Student: A glutamine on a helix of the target, a bacterial DUF1330 domain-containing protein, meets both backbone and side-chain atoms of this nanobody.

Target: MAKAYVVAMLKINDAQAMGPYMTAVETTVTDHGGRYLVRGGAQHYTEGDPNPVAVVLEFPDSDSAIEWKSSGAYQEILPFRLDNSEGPLVICDGV

Starting nanobody: QVQLVESGGGSVQAGGSLRLSCAASGNSISRYDVGWFRQAPGKEREGVAALGSKSGSTYYADSVKGRFTVSLDNAKNTVYLQMNSLKPEDTALYYCAAAAGVSRNQILRARLYRYWGQGTQVTVSA

Computed backbone of the complex, before any changes:
Amino acid sequence: MAKAYVVAMLKINDAQAMGPYMTAVETTVTDHGGRYLVRGGAQHYTEGDPNPVAVVLEFPDSDSAIEWKSSGAYQEILPFRLDNSEGPLVICDGV
Amino acid sequence: QVQLVESGGGSVQAGGSLRLSCAASGNSISRYDVGWFRQAPGKEREGVAALGSKSGSTYYADSVKGRFTVSLDNAKNTVYLQMNSLKPEDTALYYCAAAAGVSRNQILRARLYRYWGQGTQVTVSA
């Protein structure tokens, strides 16, 4: 079974307002079997002028990632990220 | 957290119109992407129409495009589905649903929605 990945390139517009999201998000991820692989690590090379904050999450399968994204716990904190950041996010299969 | 209650379903003859309402409580509906879904007996739930929270843009399944219109009344905290030129194949239990952060290319995908109403029946006779 292929694992699933959340891949995001974010620009944070208000880091203080992101606080509630940043405090709670990891627990929502681990509760659905996920883990961070990249969480704002240094970008050693870029093309296409990407946003400065890279995020990669790994989930055991796409069902787990989708259930995380739609979960009550995540949906309660998600507006803090959506209101205070911008950039693409995708959930896709790994190899 | 938001609670949703649909109303406005009923029976009409083909060619008729109905307006469904999705009344929200507990939070402002405008903070969410809102989708209308339908399920006929023995079929999977399918996305019909949606309203994006950030853009205010509307989206429609091909089967209802030009006949259905989704709209928002912020003052009443209510989303509407205007259904015109109804056909027997529109017969289904209709649900509204809400979630934050549903992108436009996935906005008719029921699995991405967290909060659901109980549904309202629409029956279109030939």

How do they fit together?

Tutor: Every structure and binding effect here is computed, not measured in a laboratory. Numbering is sequential along each chain, with no antibody scheme. That glutamine is Gln75, and the binder reaches it through its CDR3 loop. The backbone of binder Ala100 hydrogen-bonds to target Lys69 and Gln75, and that of Gly101 to Lys69. Binder Arg111 forms a salt bridge with target Asp63 and, like its neighbour Leu112, rests against target Ile66. Binder Arg114 lies across target Ser70, Gly72 and Gln75.

Student: True or false: alanine in place of the binder's Gly101 weakens predicted binding.

Tutor: True, greatly. Glycine's backbone bonds to target Lys69, whereas the alanine variant cannot be placed reliably on the target. Perhaps even a methyl group crowds this spot, or the loop needs a backbone shape that glycine adopts most easily.

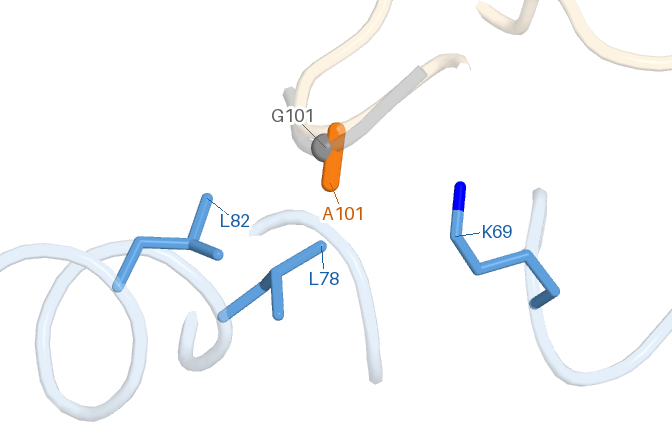
Alanine in place of Gly101, with the old residue gray, the new side chain orange, and target Lys69, Leu78 and Leu82 blue. In every panel, a dashed line is a polar contact in that particular model; the discussion ignores those that don't recur across predictions.

Student: Is binding preserved, improved or reduced with leucine in place of Gly101 and phenylalanine in place of Tyr115?

Tutor: Sharply reduced, in the prediction. Binder Tyr115 only grazes target Gln75, and the variant has no dependable bound arrangement. Leucine is the likelier culprit given the alanine result, but these edits are not separated.

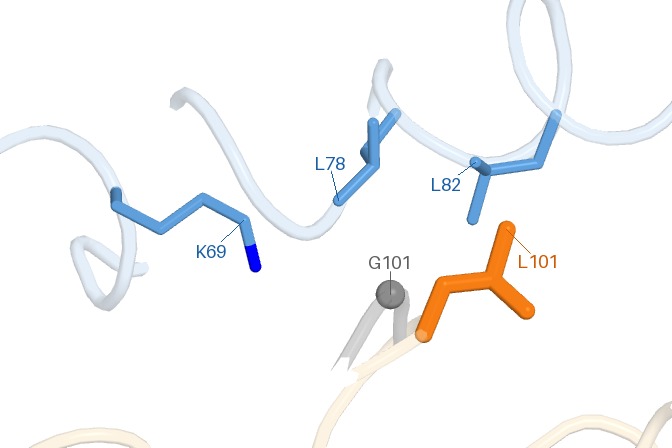
Leucine in place of Gly101, overlaid on the earlier design's pose, near target Lys69, Leu78 and Leu82.

Student: What is the verdict on histidine in place of Arg114?

Tutor: Predicted beneficial, and this variant becomes the current lead. Histidine keeps arginine's contacts with target Ser70, Gly72 and Gln75, adds Ser71, and hydrogen-bonds to the Ser70 backbone. The backbone of binder Arg111 also gains a bond to Ser70. A compact polar ring seems to suit these small residues better than a long, flexible chain.

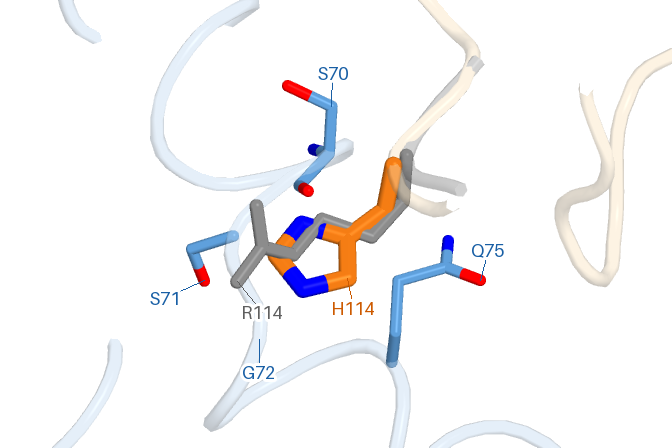
Histidine in place of Arg114, beside target Ser70, Ser71, Gly72 and Gln75.

Student: Does lysine in place of Arg109 give stronger binding than the current lead?

Tutor: No, modelled binding weakens. This CDR3 arginine brushes target Ile66, while lysine makes no lasting contact. Both are positive, so charge alone is apparently insufficient.

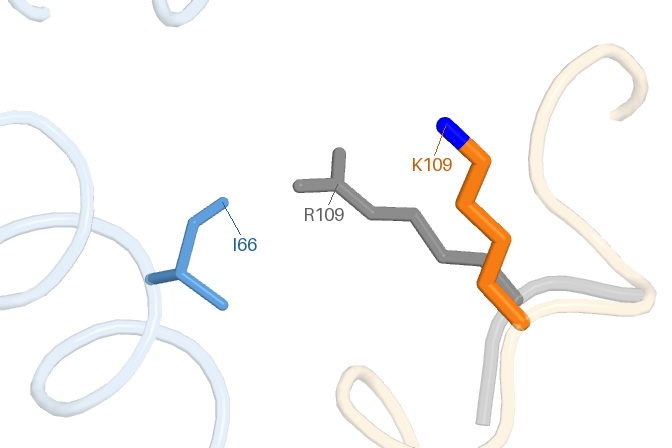
Lysine in place of Arg109, near target Ile66.

Student: True or false: serine in place of Gly101 weakens binding.

Tutor: True, and the predicted loss is large. Where glycine bonds to target Lys69, serine leaves no trustworthy fit. A small polar side chain fares like the nonpolar ones, suggesting that the position needs glycine's size or flexibility.

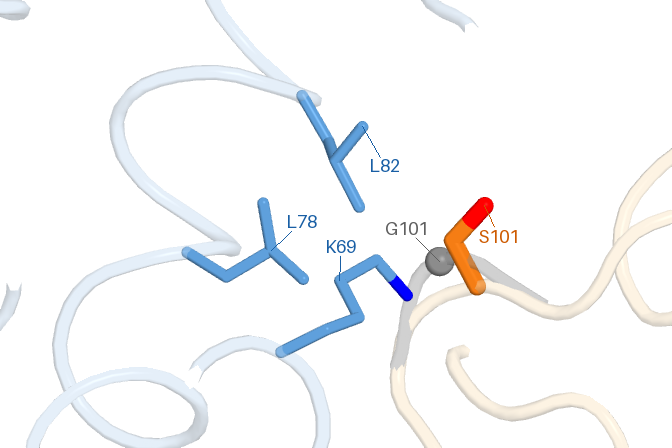
Serine in place of Gly101, near target Lys69, Leu78 and Leu82.

Student: Does histidine in place of Tyr115 preserve, improve or reduce binding?

Tutor: It reduces computed binding. Tyrosine's light touch on target Gln75 disappears, possibly because the smaller ring cannot reach it from the end of CDR3.

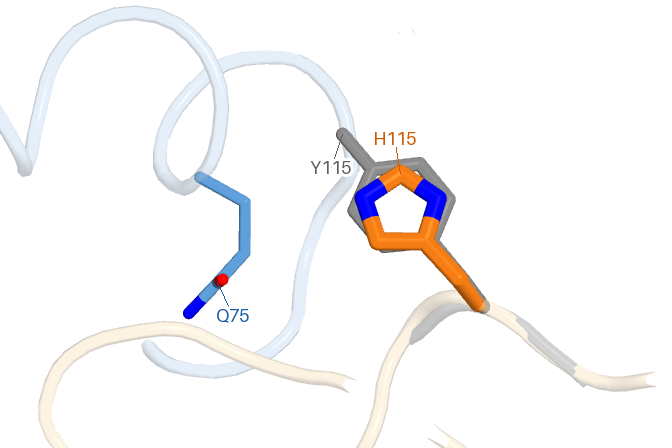
Histidine in place of Tyr115, near target Gln75.

Student: Your verdict on histidine in place of Arg109?

Tutor: Detrimental, as modelled. Like lysine, histidine loses the glancing contact with target Ile66. Arginine's reach or flat charged tip may matter, though so faint a contact explains little.

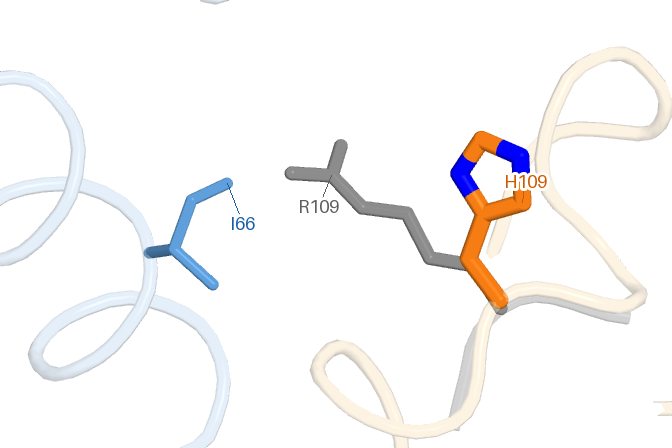
Histidine in place of Arg109, near target Ile66.

Student: Do tryptophan in place of Asn105 and tyrosine in place of His114 strengthen binding?

Tutor: No, it is predicted to weaken. CDR3 position 105 has no stable target contact either way. Tyrosine still lies against target Ser71, Gly72 and Gln75, but loses histidine's packing and hydrogen bond with Ser70. Its longer ring may fit less well, although the tryptophan could also contribute.

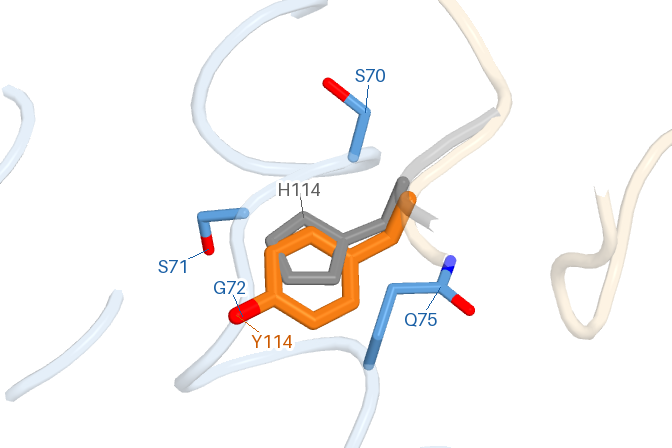
Tyrosine in place of His114, beside target Ser70, Ser71, Gly72 and Gln75.

Student: True or false: histidine in place of Arg111 makes a weaker binder.

Tutor: True, far weaker by prediction. In the current lead, arginine forms salt bridges with target Asp63 and Glu67, leans on Asp63 and Ile66, and bonds through its backbone to Ser70. With histidine, no convincing complex emerges. Shorter and mostly uncharged, it is probably a poor partner for this acidic helix face.

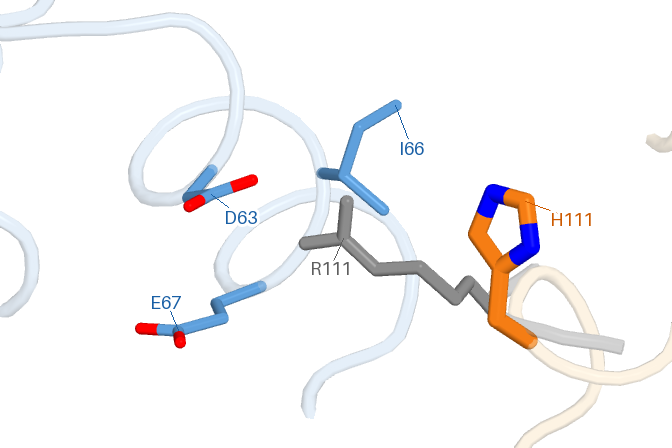
Histidine in place of Arg111, near target Asp63, Ile66 and Glu67.

Student: Is binding preserved, improved or reduced with serine in place of Ala99 and tyrosine in place of Ala100?

Tutor: Improved, in the prediction, and both edits join His114 in the current lead. Position 99 skims target Gln75 before and after. Tyr100 keeps the backbone bond to Gln75 and adds packing against target Gln75, Leu78 and Pro79. An aromatic ring plausibly suits that largely nonpolar patch, but this variant alone cannot divide the credit.

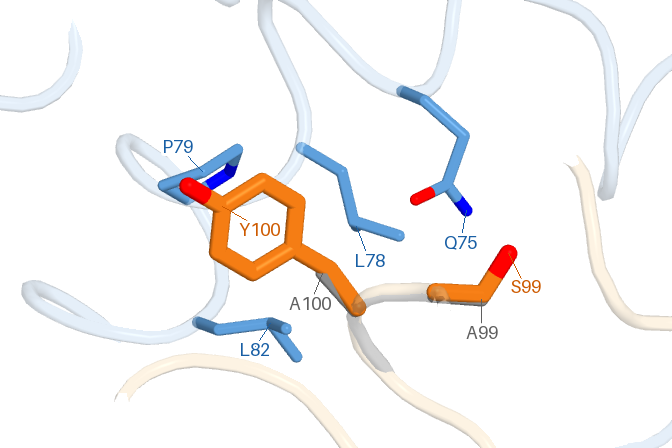
Tyrosine in place of Ala100 and serine in place of Ala99, near target Gln75, Leu78, Pro79 and Leu82.

Student: What is the verdict on threonine in place of Ser28?

Tutor: Neutral: expected binding is about the same, so the current lead keeps serine. Neither residue holds a target contact from this CDR1 position, which probably leaves the extra methyl group with little to do.

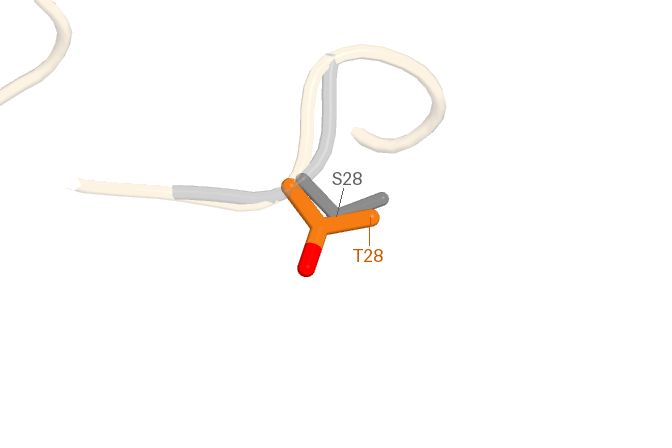
Threonine in place of Ser28, with no target residue close enough to draw.

Student: Does leucine in place of Arg31 bring stronger binding?

Tutor: No, computed binding weakens. This CDR1 arginine just reaches target Asp83, and leucine makes no persistent contact. Removing the positive charge may cost an attraction at the interface's edge.

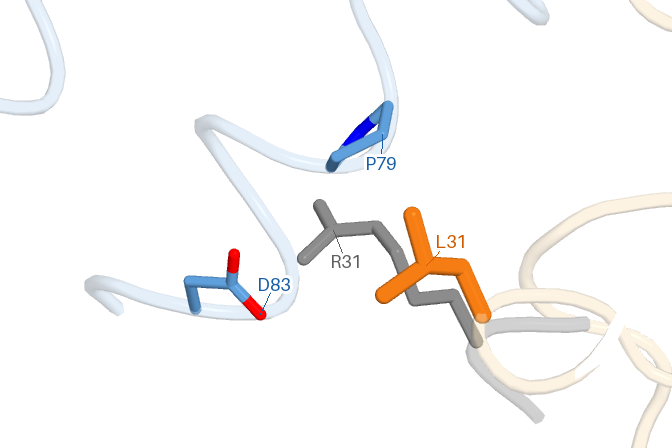
Leucine in place of Arg31, near target Pro79 and Asp83.

Student: True or false: lysine in place of Tyr100 weakens binding.

Tutor: True, the predicted drop is steep. Tyrosine covers target Gln75, Leu78 and Pro79, while the lysine variant's placement is uncertain. A flexible, charged chain presumably makes a poor substitute for a ring against leucine and proline.

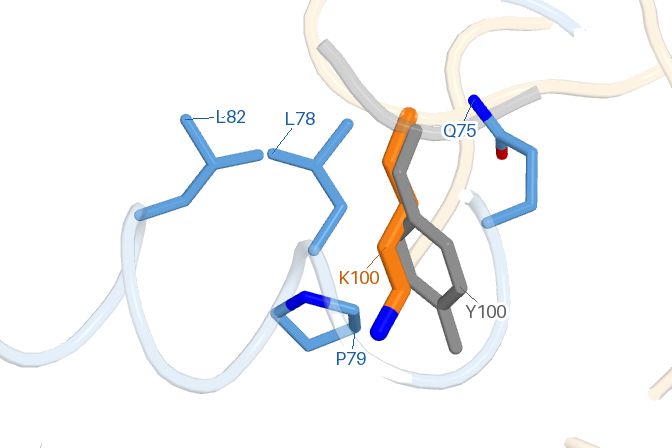
Lysine in place of Tyr100, overlaid on the earlier design's pose, near target Gln75, Leu78, Pro79 and Leu82.

Student: With aspartate in place of Ser55 and alanine in place of Tyr100, is binding preserved, improved or reduced?

Tutor: Reduced, as modelled. Position 55, in CDR2, makes no sustained contact in either form. Alanine retains the backbone bond to target Gln75 and touches Leu78, but gives up packing against Gln75 and Pro79. That is a likely cause, though the added negative charge cannot be excluded.

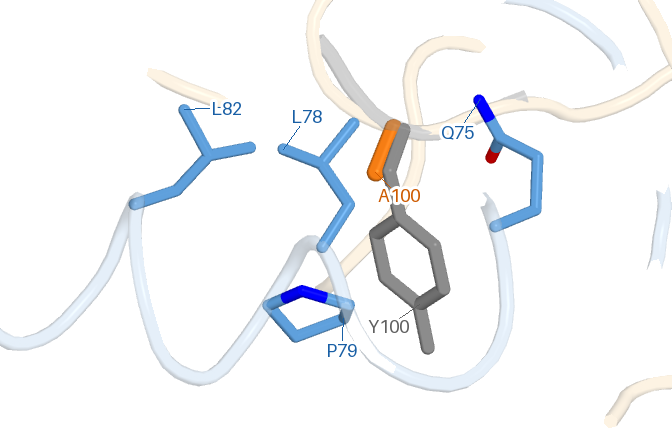
Alanine in place of Tyr100, near target Gln75, Leu78, Pro79 and Leu82.

Student: And the verdict on tryptophan in place of Tyr115?

Tutor: Beneficial for predicted binding, and the edit enters the current lead. Tryptophan settles against target Gln75, which tyrosine only grazes. Its broader ring probably offers more surface to the glutamine, consistent with the smaller histidine losing contact.

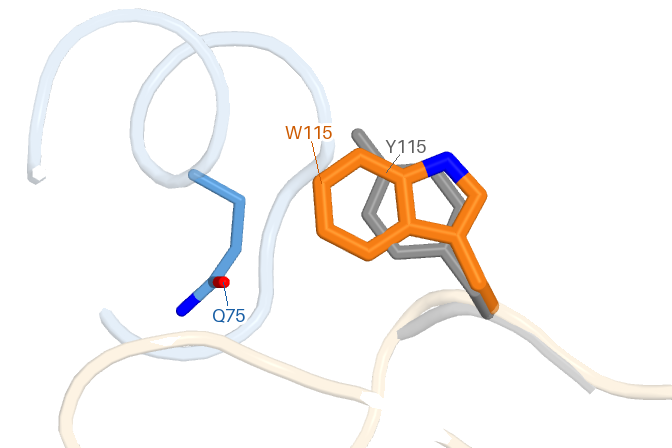
Tryptophan in place of Tyr115, beside target Gln75.

Student: Do isoleucine in place of Val34 and glutamine in place of Leu112 give stronger binding than the current lead?

Tutor: No, binding is expected to weaken. Neither residue at CDR1 position 34 engages the target steadily. Leucine sits against target Ile66, whereas glutamine merely brushes Ile66 and Ser70. Binder Arg31 gains a salt bridge to target Asp83, but lost hydrophobic packing may outweigh it. Neither edit is assessed alone.

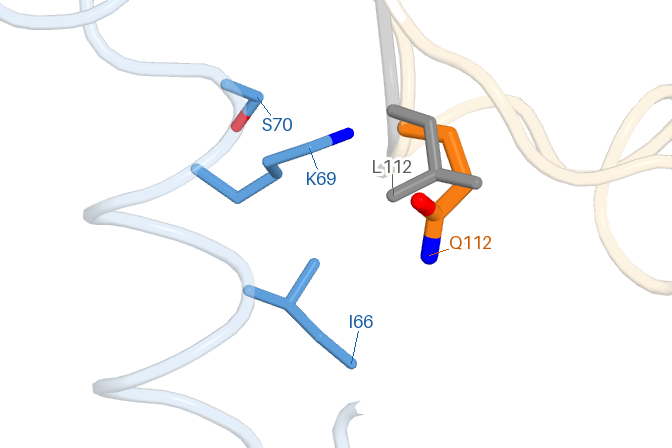
Glutamine in place of Leu112, near target Ile66, Lys69 and Ser70.

Student: True or false: proline in place of Leu112 makes a weaker binder.

Tutor: True, much weaker in the prediction. Packing against target Ile66 gives way to a faint touch on Ser70, although binder Arg31 again pairs with target Asp83. Proline also restricts the backbone and removes its amide hydrogen, which may disturb the loop.

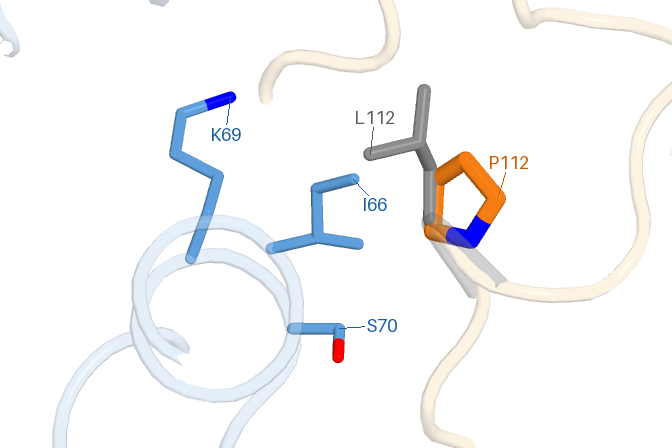
Proline in place of Leu112, near target Ile66, Lys69 and Ser70.

Student: Is binding preserved, improved or reduced with isoleucine in place of Leu112 and valine in place of Tyr113?

Tutor: Greatly reduced, as computed. Yet isoleucine still meets target Ile66, and valine skims Ser70 as tyrosine does. Binder His114 loses a hydrogen bond that it makes to the target's Gly72 backbone in the current lead, while gaining packing against Gln75. Binder Arg31 gains the salt bridge to target Asp83, and the backbone of binder Tyr100 gains a bond to target Lys69. These contacts do not explain so large a loss. Both new side chains branch close to the backbone and might strain the loop.

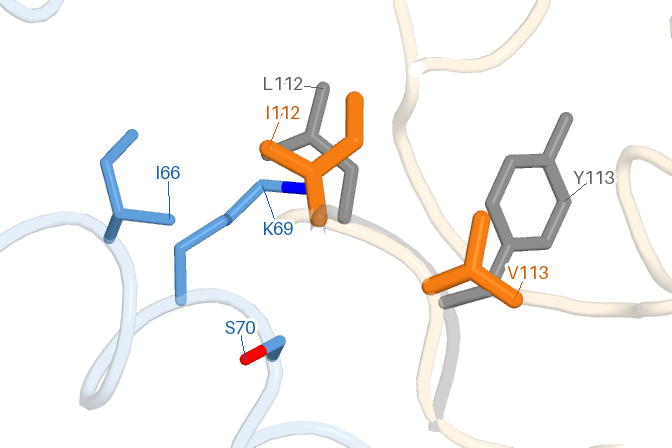
Isoleucine in place of Leu112 and valine in place of Tyr113, near target Ile66, Lys69 and Ser70.

Student: What is the verdict on alanine in place of Tyr100 by itself?

Tutor: Strongly detrimental to predicted binding. The backbone bond to target Gln75 and contact with Leu78 survive, and binder Arg31 pairs with target Asp83, but packing against Gln75 and Pro79 goes. Since binder Ser99 stays, this variant isolates the tyrosine's value, which probably lies in covering that patch.

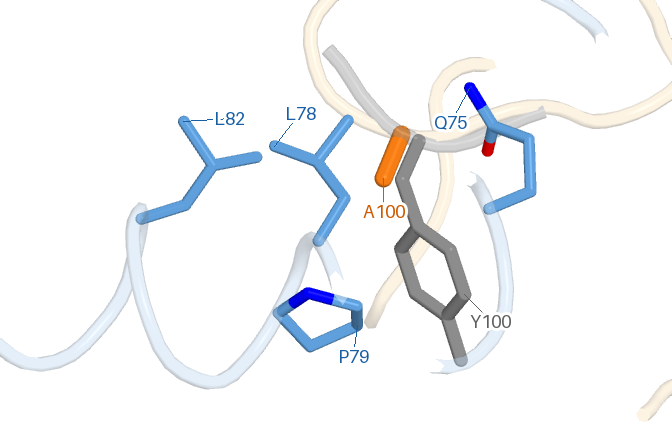
Alanine in place of Tyr100, beside target Gln75, Leu78, Pro79 and Leu82.

Student: Which design is best overall?

Tutor: The one combining serine in place of Ala99, tyrosine in place of Ala100, histidine in place of Arg114 and tryptophan in place of Tyr115. It is predicted to bind far better than the starting nanobody, with a confidently modelled interface.

Final nanobody: QVQLVESGGGSVQAGGSLRLSCAASGNSISRYDVGWFRQAPGKEREGVAALGSKSGSTYYADSVKGRFTVSLDNAKNTVYLQMNSLKPEDTALYYCAASYGVSRNQILRARLYHWWGQGTQVTVSA

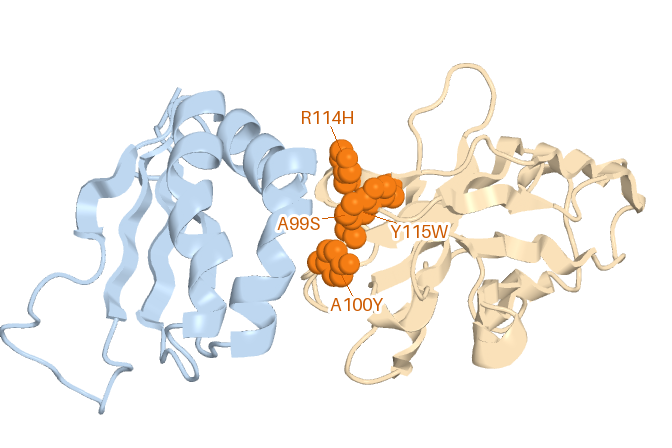
The whole final complex, with the target pale blue, the binder pale orange, and side chains that differ from the start as orange spheres.

Student: So what does this target want from a binder?

Tutor: The predictions favor an interface carried by CDR3. They call for tyrosine at binder position 100 to cover target Gln75, Leu78 and Pro79, and glycine at 101, bonding through its backbone to target Lys69. A long, positive arginine at 111 suits target Asp63, and a hydrophobic leucine at 112 suits target Ile66. A compact histidine at 114 bonds to the target backbone at Ser70 and Gly72, while a broad tryptophan at 115 rests on target Gln75.

They disfavor adding a side chain at binder position 101, alanine or lysine at 100, histidine at 111 or 115, and proline at 112. They also favor keeping the binder's Arg31 and Arg109, despite their faint contacts, and leaving Leu112 and Tyr113 together, since replacing that pair lowers predicted binding even when its own contacts survive.